Student: The target is a helix-turn-helix DNA binding domain protein.

Target sequence: MSAQLVDLTPEPDLDVVAERALLVTERLTDPRLYIELVGLCRNHPAKAAQIVMCLAAWHDGADPETLADRARTAANPEIDWRAVNWVVRERVRMPLNRAEKREVALQLAGKATDAEIGDLIGMTKHAVEKLRTRPVAS

Starting minibinder: HPKSVPERVLEAVLKLAALAVEYLPPEALAEFLEMAFEIMFMIANGSSDEELEEKLREARDTFRENGPEGAVERLRQ

Tutor: Every structure and outcome here is predicted, and none rests on binding measurements.

Student: What does Phe41→Leu + Asn45→Asp do to the binder?

Tutor: Phe41 rests against the target's Pro31 and Tyr34, while Asn45 grazes its Leu28 and Thr29. Predicted binding is far weaker, with no reliable pose, so the starting design remains the reference. Losing the ring or putting a charge near the target's Leu28 could each be costly.

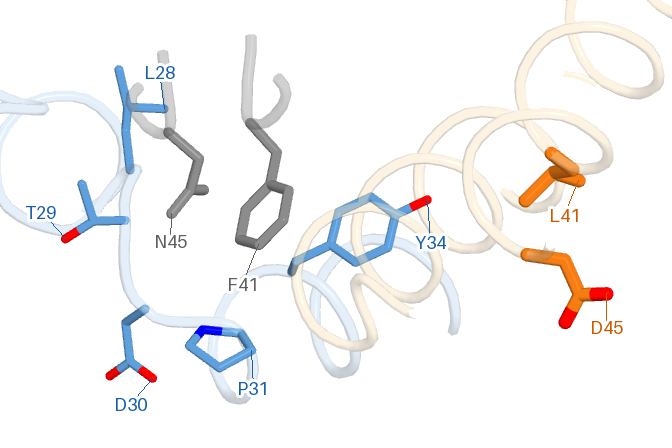
Phe41→Leu + Asn45→Asp near the target's Leu28, Pro31 and Tyr34, with old side chains gray, new ones orange and target residues blue. Throughout, dashed lines are the polar contacts of just the one model drawn; the discussion ignores those that don't recur across predictions.

Student: What about Leu14→Tyr + Glu22→Gln?

Tutor: Leu14, on the binder's first helix, lies against the target's Leu55 and His59; Glu22 has no lasting contact. This mutant is predicted to bind far better and becomes the reference. Tyr14 keeps both partners and adds Ala56, while Gln22 stays clear. As the binder shifts, its Phe41 gains the target's Leu28, though its Val21 leaves Ala49 and its Ala44 leaves Thr29. The broad ring plausibly covers more of the target helix, but the changes aren't tested separately.

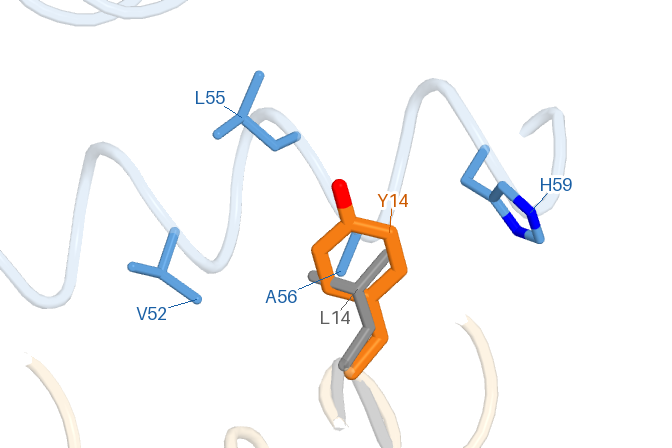
Leu14→Tyr beside the target's Leu55, Ala56 and His59.

Student: And Val21→Leu + Phe37→Leu?

Tutor: Val21 touches the target's Met53. Phe37, on the binder's second helix, nestles among the target's Leu37, Cys41, Ile51 and Val52. The pair is predicted to weaken binding sharply, and no trustworthy pose emerges. Leucine may underfill the ring's hydrophobic site, or the longer side chain at 21 may crowd its neighbours.

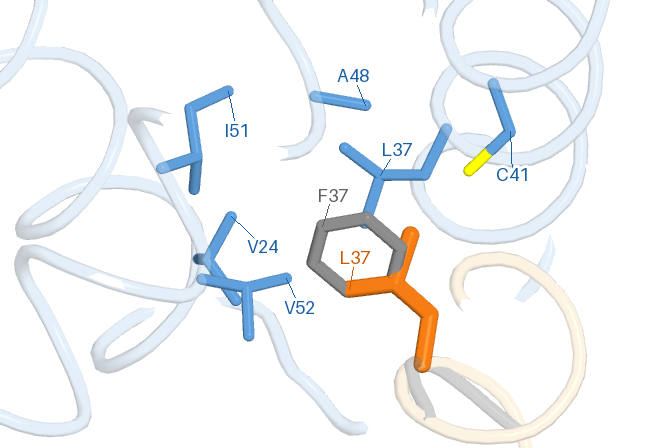
Phe37→Leu among the target's Leu37, Cys41, Ile51 and Val52.

Student: How does Tyr14→Pro + Glu34→Met fare?

Tutor: Tyr14 covers the target's Leu55, Ala56 and His59. Glu34 meets its Val38 and Cys41 and forms a salt bridge with Arg42. The mutant ranks far worse and cannot be placed with confidence. Proline removes the ring and tends to break helices, while methionine cannot pair with arginine's charge; either might be enough.

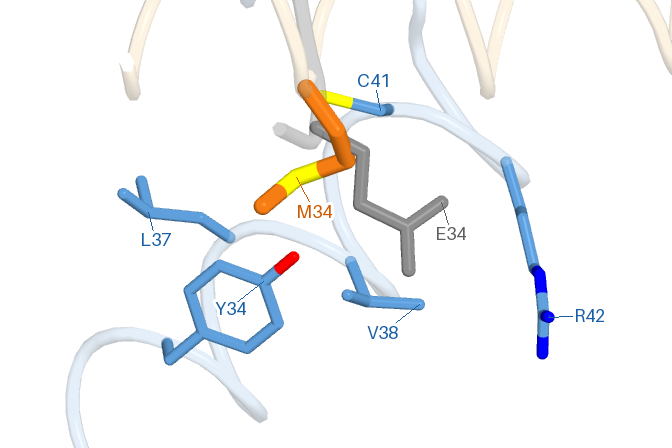
Glu34→Met near the target's Val38, Cys41 and Arg42.

Student: What happens with Ala36→Val + Met40→Leu?

Tutor: Ala36 has no regular partner, whereas Met40 reaches the target's Leu28, Val52 and Leu55. Predicted binding is stronger, and both changes enter the reference. In the adjusted pose, Val36 meets Val52 and Leu40 keeps only Leu28. Valine perhaps takes over the hydrophobic packing on Val52, letting a less flexible residue serve at 40.

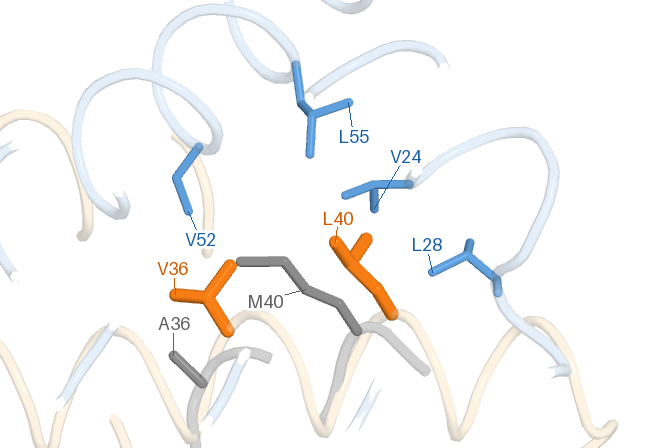
Ala36→Val + Met40→Leu near the target's Leu28, Val52 and Leu55.

Student: Where does Ala17→Gln + Leu75→Ala lead?

Tutor: Ala17 just brushes the target's Val52 and Met53, and Leu75, on the binder's fourth helix, is off the interface. This combination is predicted to diminish binding. Gln17 presses on both target residues, the pose moves, and the binder's Tyr14 picks up Val52. A polar amide may suit that greasy surface poorly, or trimming Leu75 may loosen the binder's fold.

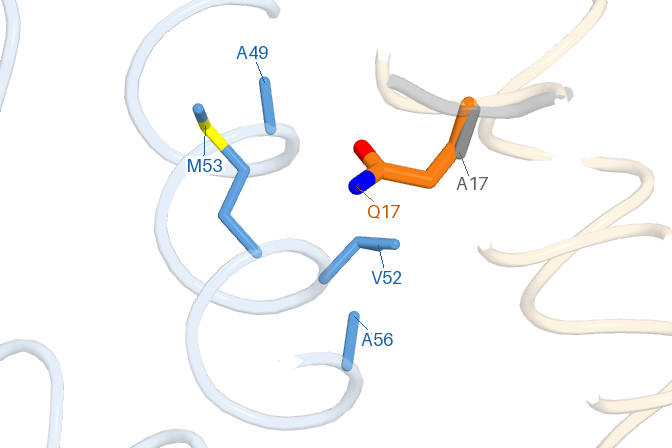
Ala17→Gln facing the target's Val52 and Met53.

Student: And Ala17→Leu + Tyr23→Phe?

Tutor: Ala17 has that same light touch, and Tyr23 has no persistent target contact. The mutant ranks worse. Leu17 settles against the target's Val52 and Met53, but the binder moves, its Val21 losing Met53 and its Phe41 losing Thr29. Since polar and nonpolar replacements both accompany a decline, size may be the trouble at 17, although each comes with another change.

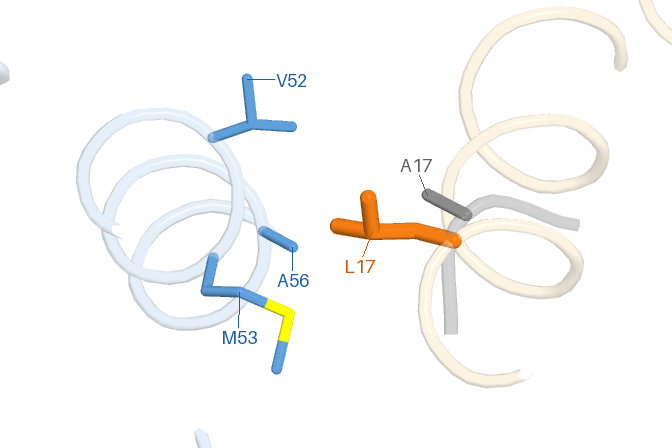
Ala17→Leu facing the target's Val52, Met53 and Ala56.

Student: What comes of Leu33→Val + Phe37→Leu?

Tutor: The binder's Leu33 sits among the target's Cys41, Pro45, Ala48, Ala49 and Val52, next to the site Phe37 fills. Predicted binding is much weaker, without a dependable pose. Shrinking both side chains probably hollows out the hydrophobic centre of the interface. Phe37→Leu recurs in a large loss, which is suggestive, but it never appears alone.

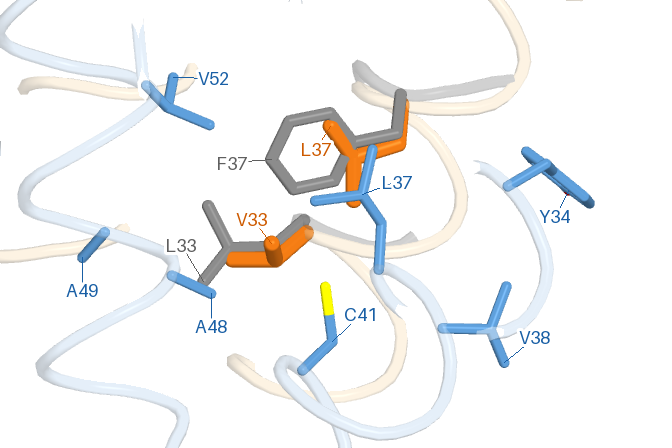
Leu33→Val + Phe37→Leu by the target's Leu37, Cys41, Ala48 and Val52.

Student: How about Leu40→Pro + Arg76→Met?

Tutor: Leu40 leans on the target's Leu28, while Arg76 makes no stable contact. The mutant is predicted to bind far worse, and its placement is uncertain. Proline lacks the backbone hydrogen a helix needs, so it likely distorts the second helix, which carries much of the interface.

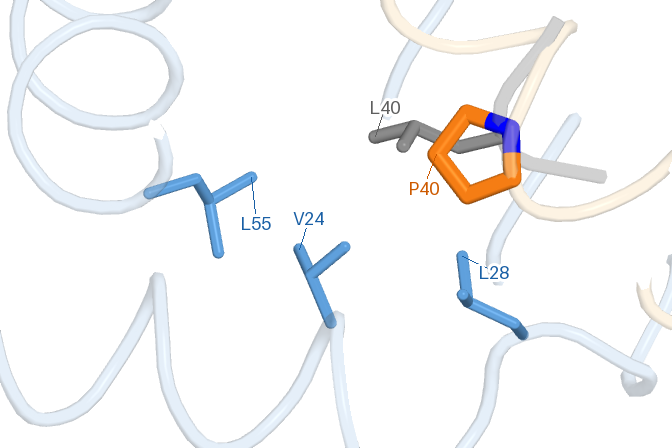
Leu40→Pro near the target's Val24, Leu28 and Leu55.

Student: What does Glu38→Asp + Gly67→Ala give?

Tutor: Glu38 lies against the target's Tyr34, and Gly67 is in a binder loop with no regular target contact. These changes are predicted to boost binding and pass into the reference. Asp38 still rests on Tyr34 and now hydrogen-bonds to it, though the shifted pose separates the binder's Phe41 from Thr29. The shorter acid may position its carboxylate better. Ala67 stays off the target but could help by stiffening the loop.

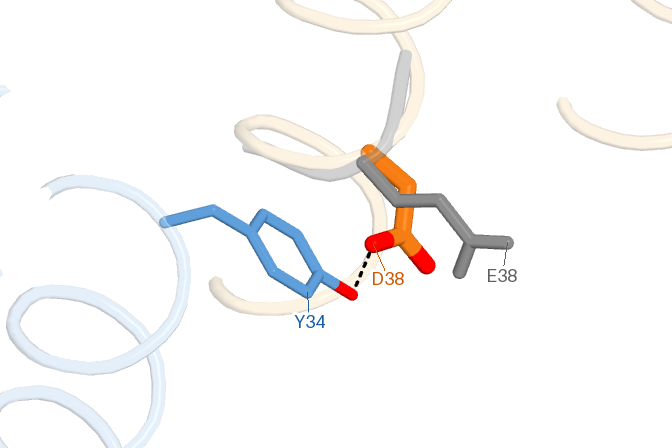
Glu38→Asp beside the target's Tyr34.

Student: And Ala30→Trp + Gly46→Leu?

Tutor: Ala30 skims the target's Cys41, Arg42 and Pro45; Gly46, in a binder loop, has no consistent partner. This mutant ranks much worse and has no convincing pose. Tryptophan may be too bulky for the gap, or the loop may need a backbone shape that glycine adopts most easily.

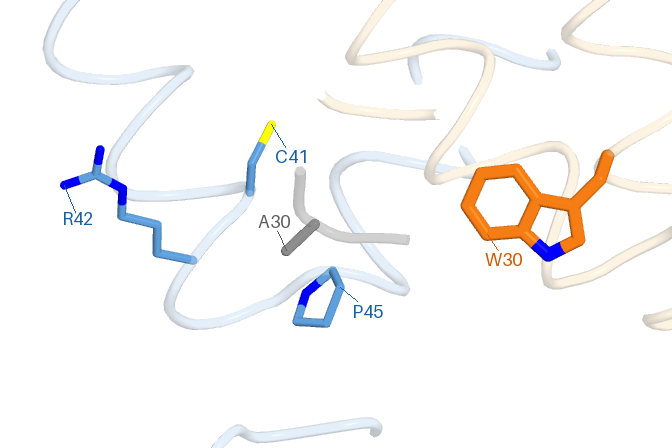
Ala30→Trp next to the target's Cys41, Arg42 and Pro45.

Student: What about Ala18→Gly + Ala30→Val?

Tutor: Ala18 only grazes the target's Met53, and Ala30 skims the patch just described. Predicted binding is about the same, so the reference stays. The pose shifts, Gly18 remains marginal, and Val30 fits more closely against the target's Cys41, Arg42 and Pro45. There seems to be room for valine, though any benefit might be offset by glycine's poor helix formation.

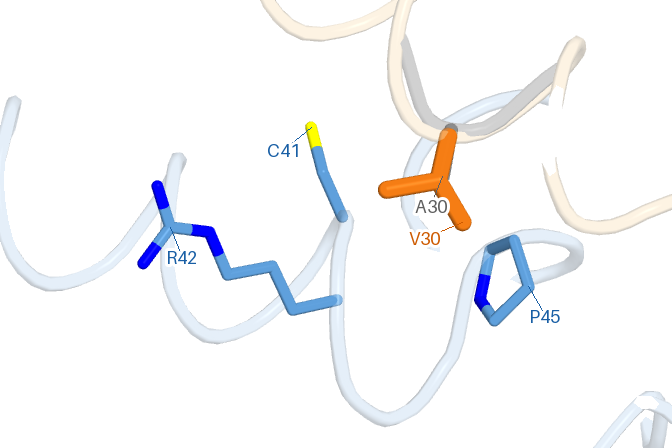
Ala30→Val next to the target's Cys41, Arg42 and Pro45.

Student: How does Glu7→Arg + Ala18→Glu compare?

Tutor: Glu7 has a faint contact with the target's Arg72, as Ala18 does with Met53. The mutant ranks about level with the reference and is not kept. With the binder repositioned, Arg7 has no lasting partner and Glu18 lies on Met53. Both positions are probably peripheral enough to tolerate a different charge.

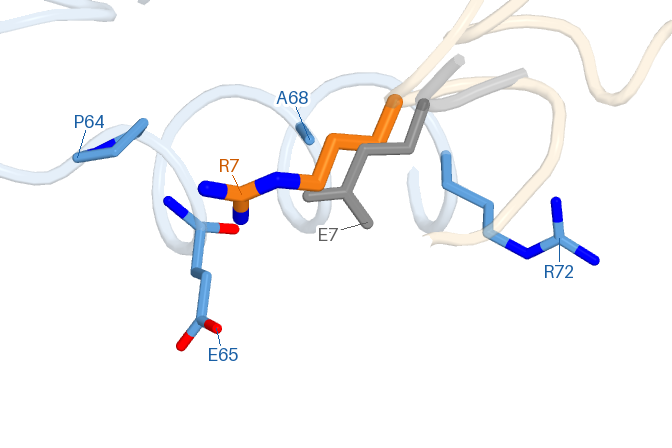
Glu7→Arg near the target's Glu65, Ala68 and Arg72.

Student: What is the effect of Ala17→Glu + Phe37→Tyr?

Tutor: Ala17 is close to the target's Val52 and Met53, and Phe37 occupies the site lined by its Leu37, Cys41, Ile51 and Val52. Together the changes are predicted to weaken binding greatly, leaving no reliable pose. Each brings a larger, more polar group to a hydrophobic surface, where it may lack both room and a hydrogen-bond partner.

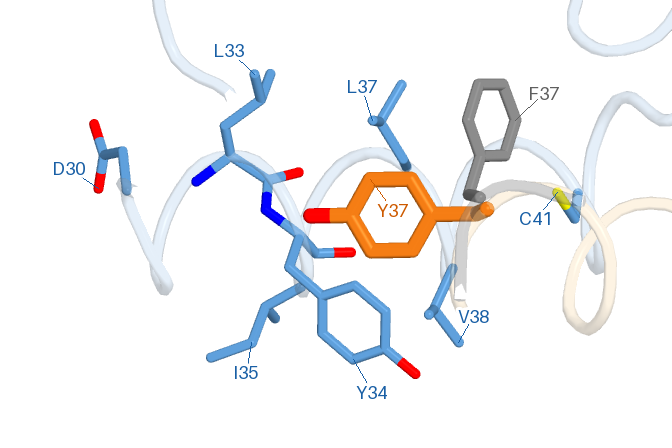
Phe37→Tyr near the target's Tyr34, Leu37, Val38 and Cys41.

Student: And Pro6→Leu + Leu33→Ile?

Tutor: Pro6 has no steady partner, while Leu33 contacts the target's Cys41, Pro45, Ala48, Ala49 and Val52. Predicted binding is far weaker. Ile33 keeps all but Pro45, and Leu6 stays clear. In the altered pose, the binder's Leu10 replaces Glu11 against the target's His59, and Tyr14 gains Val52. These modest differences hardly explain so large a loss. Branching near the backbone, which valine shares, may fit badly at 33, or Pro6 may help start the first helix.

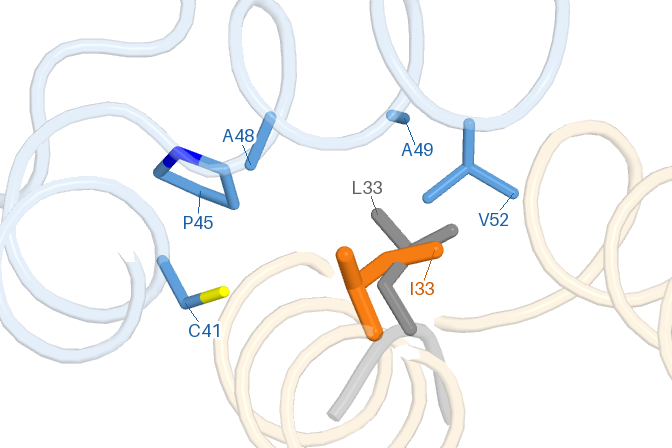
Leu33→Ile among the target's Cys41, Pro45, Ala48, Ala49 and Val52.

Student: What happens with Glu11→Asp + Phe41→Ala?

Tutor: Glu11 rests on the target's His59, and Phe41 now spans the target's Leu28, Leu33, Tyr34 and Leu37. The mutant is predicted to bind worse. Asp11 hydrogen-bonds to His59, but Ala41 scarcely reaches Leu28. The binder shifts, bringing its Leu10 to His59 and its Tyr23 to the target's Trp81. The lost aromatic packing probably outweighs these additions.

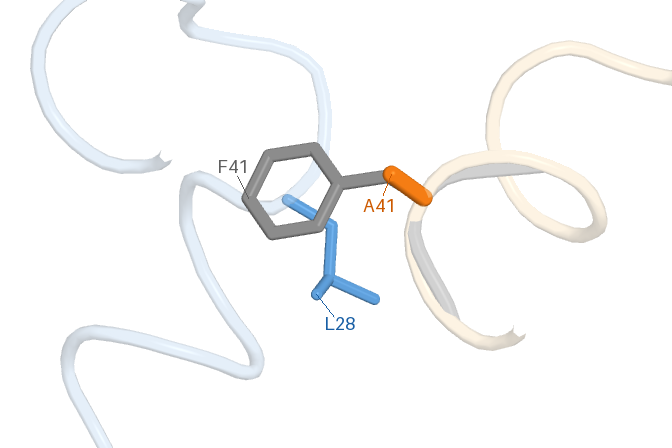
Phe41→Ala near the target's Leu28.

Student: And Ala18→Phe + Ala44→Val?

Tutor: Ala18 brushes the target's Met53, and Ala44 sits against its Leu28. Predicted binding is essentially unchanged, and the reference stands. After a shift in pose, Phe18 covers the target's Met53 and Ala56, and Val44 reaches its Ala71 as well as Leu28. The added contacts bring no evident gain, perhaps because they lie at the rim.

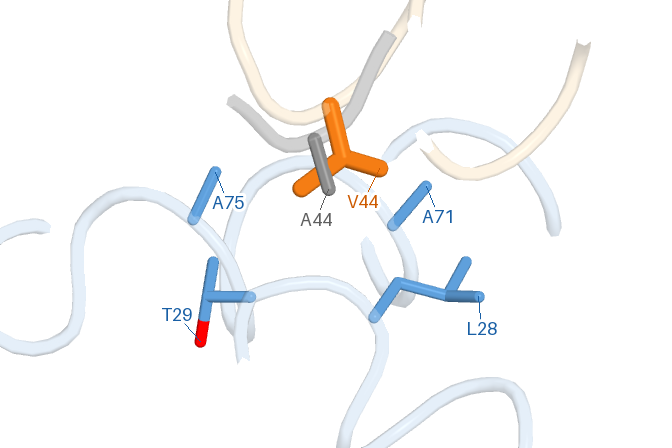
Ala44→Val near the target's Leu28 and Ala71.

Student: Which design is best overall?

Tutor: The one carrying Leu14→Tyr + Glu22→Gln + Ala36→Val + Met40→Leu + Glu38→Asp + Gly67→Ala. It ranks far better than the start, and its interface is predicted with confidence.

Final sequence: HPKSVPERVLEAVYKLAALAVQYLPPEALAEFLEMVFDILFMIANGSSDEELEEKLREARDTFRENAPEGAVERLRQ

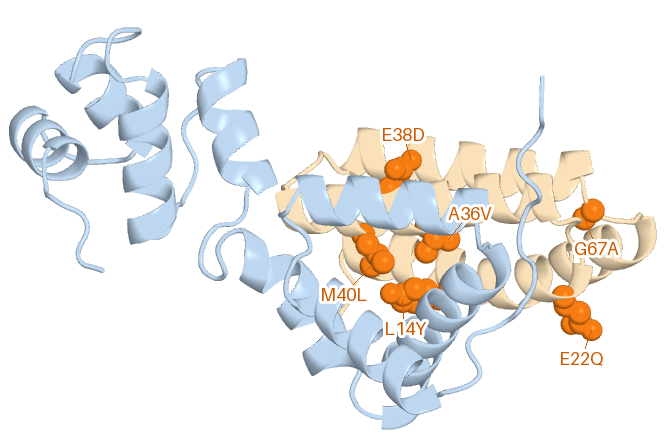
The final complex, with the target pale blue, the binder pale orange and side chains that differ from the start as orange spheres.

Student: So what does this target want from a binder?

Tutor: The predictions favor a well-fitted hydrophobic centre on the binder's second helix, though paired changes leave individual contributions uncertain. That means leucine at 33 against the target's Pro45, Ala48 and Ala49, phenylalanine at 37 by its Cys41 and Ile51, and phenylalanine at 41 over its Leu28, Leu33, Tyr34 and Leu37. Valine at 36, on the target's Val52, is favored together with leucine at 40.

Acids flank that centre: Glu34 pairs with the target's Arg42, and Asp38 hydrogen-bonds to its Tyr34. On the first helix, the predictions favor tyrosine at 14 across the target's Leu55, Ala56 and His59, with Val21 retained against Met53 and a small residue at 17. Positions 7, 18 and 44 look tolerant.

They argue against proline within the contacting helices, smaller side chains at 33, 37 or 41, isoleucine at 33, a hydroxyl at 37, and great bulk at 30 or in place of Gly46. Extra contact alone does not reliably strengthen predicted binding.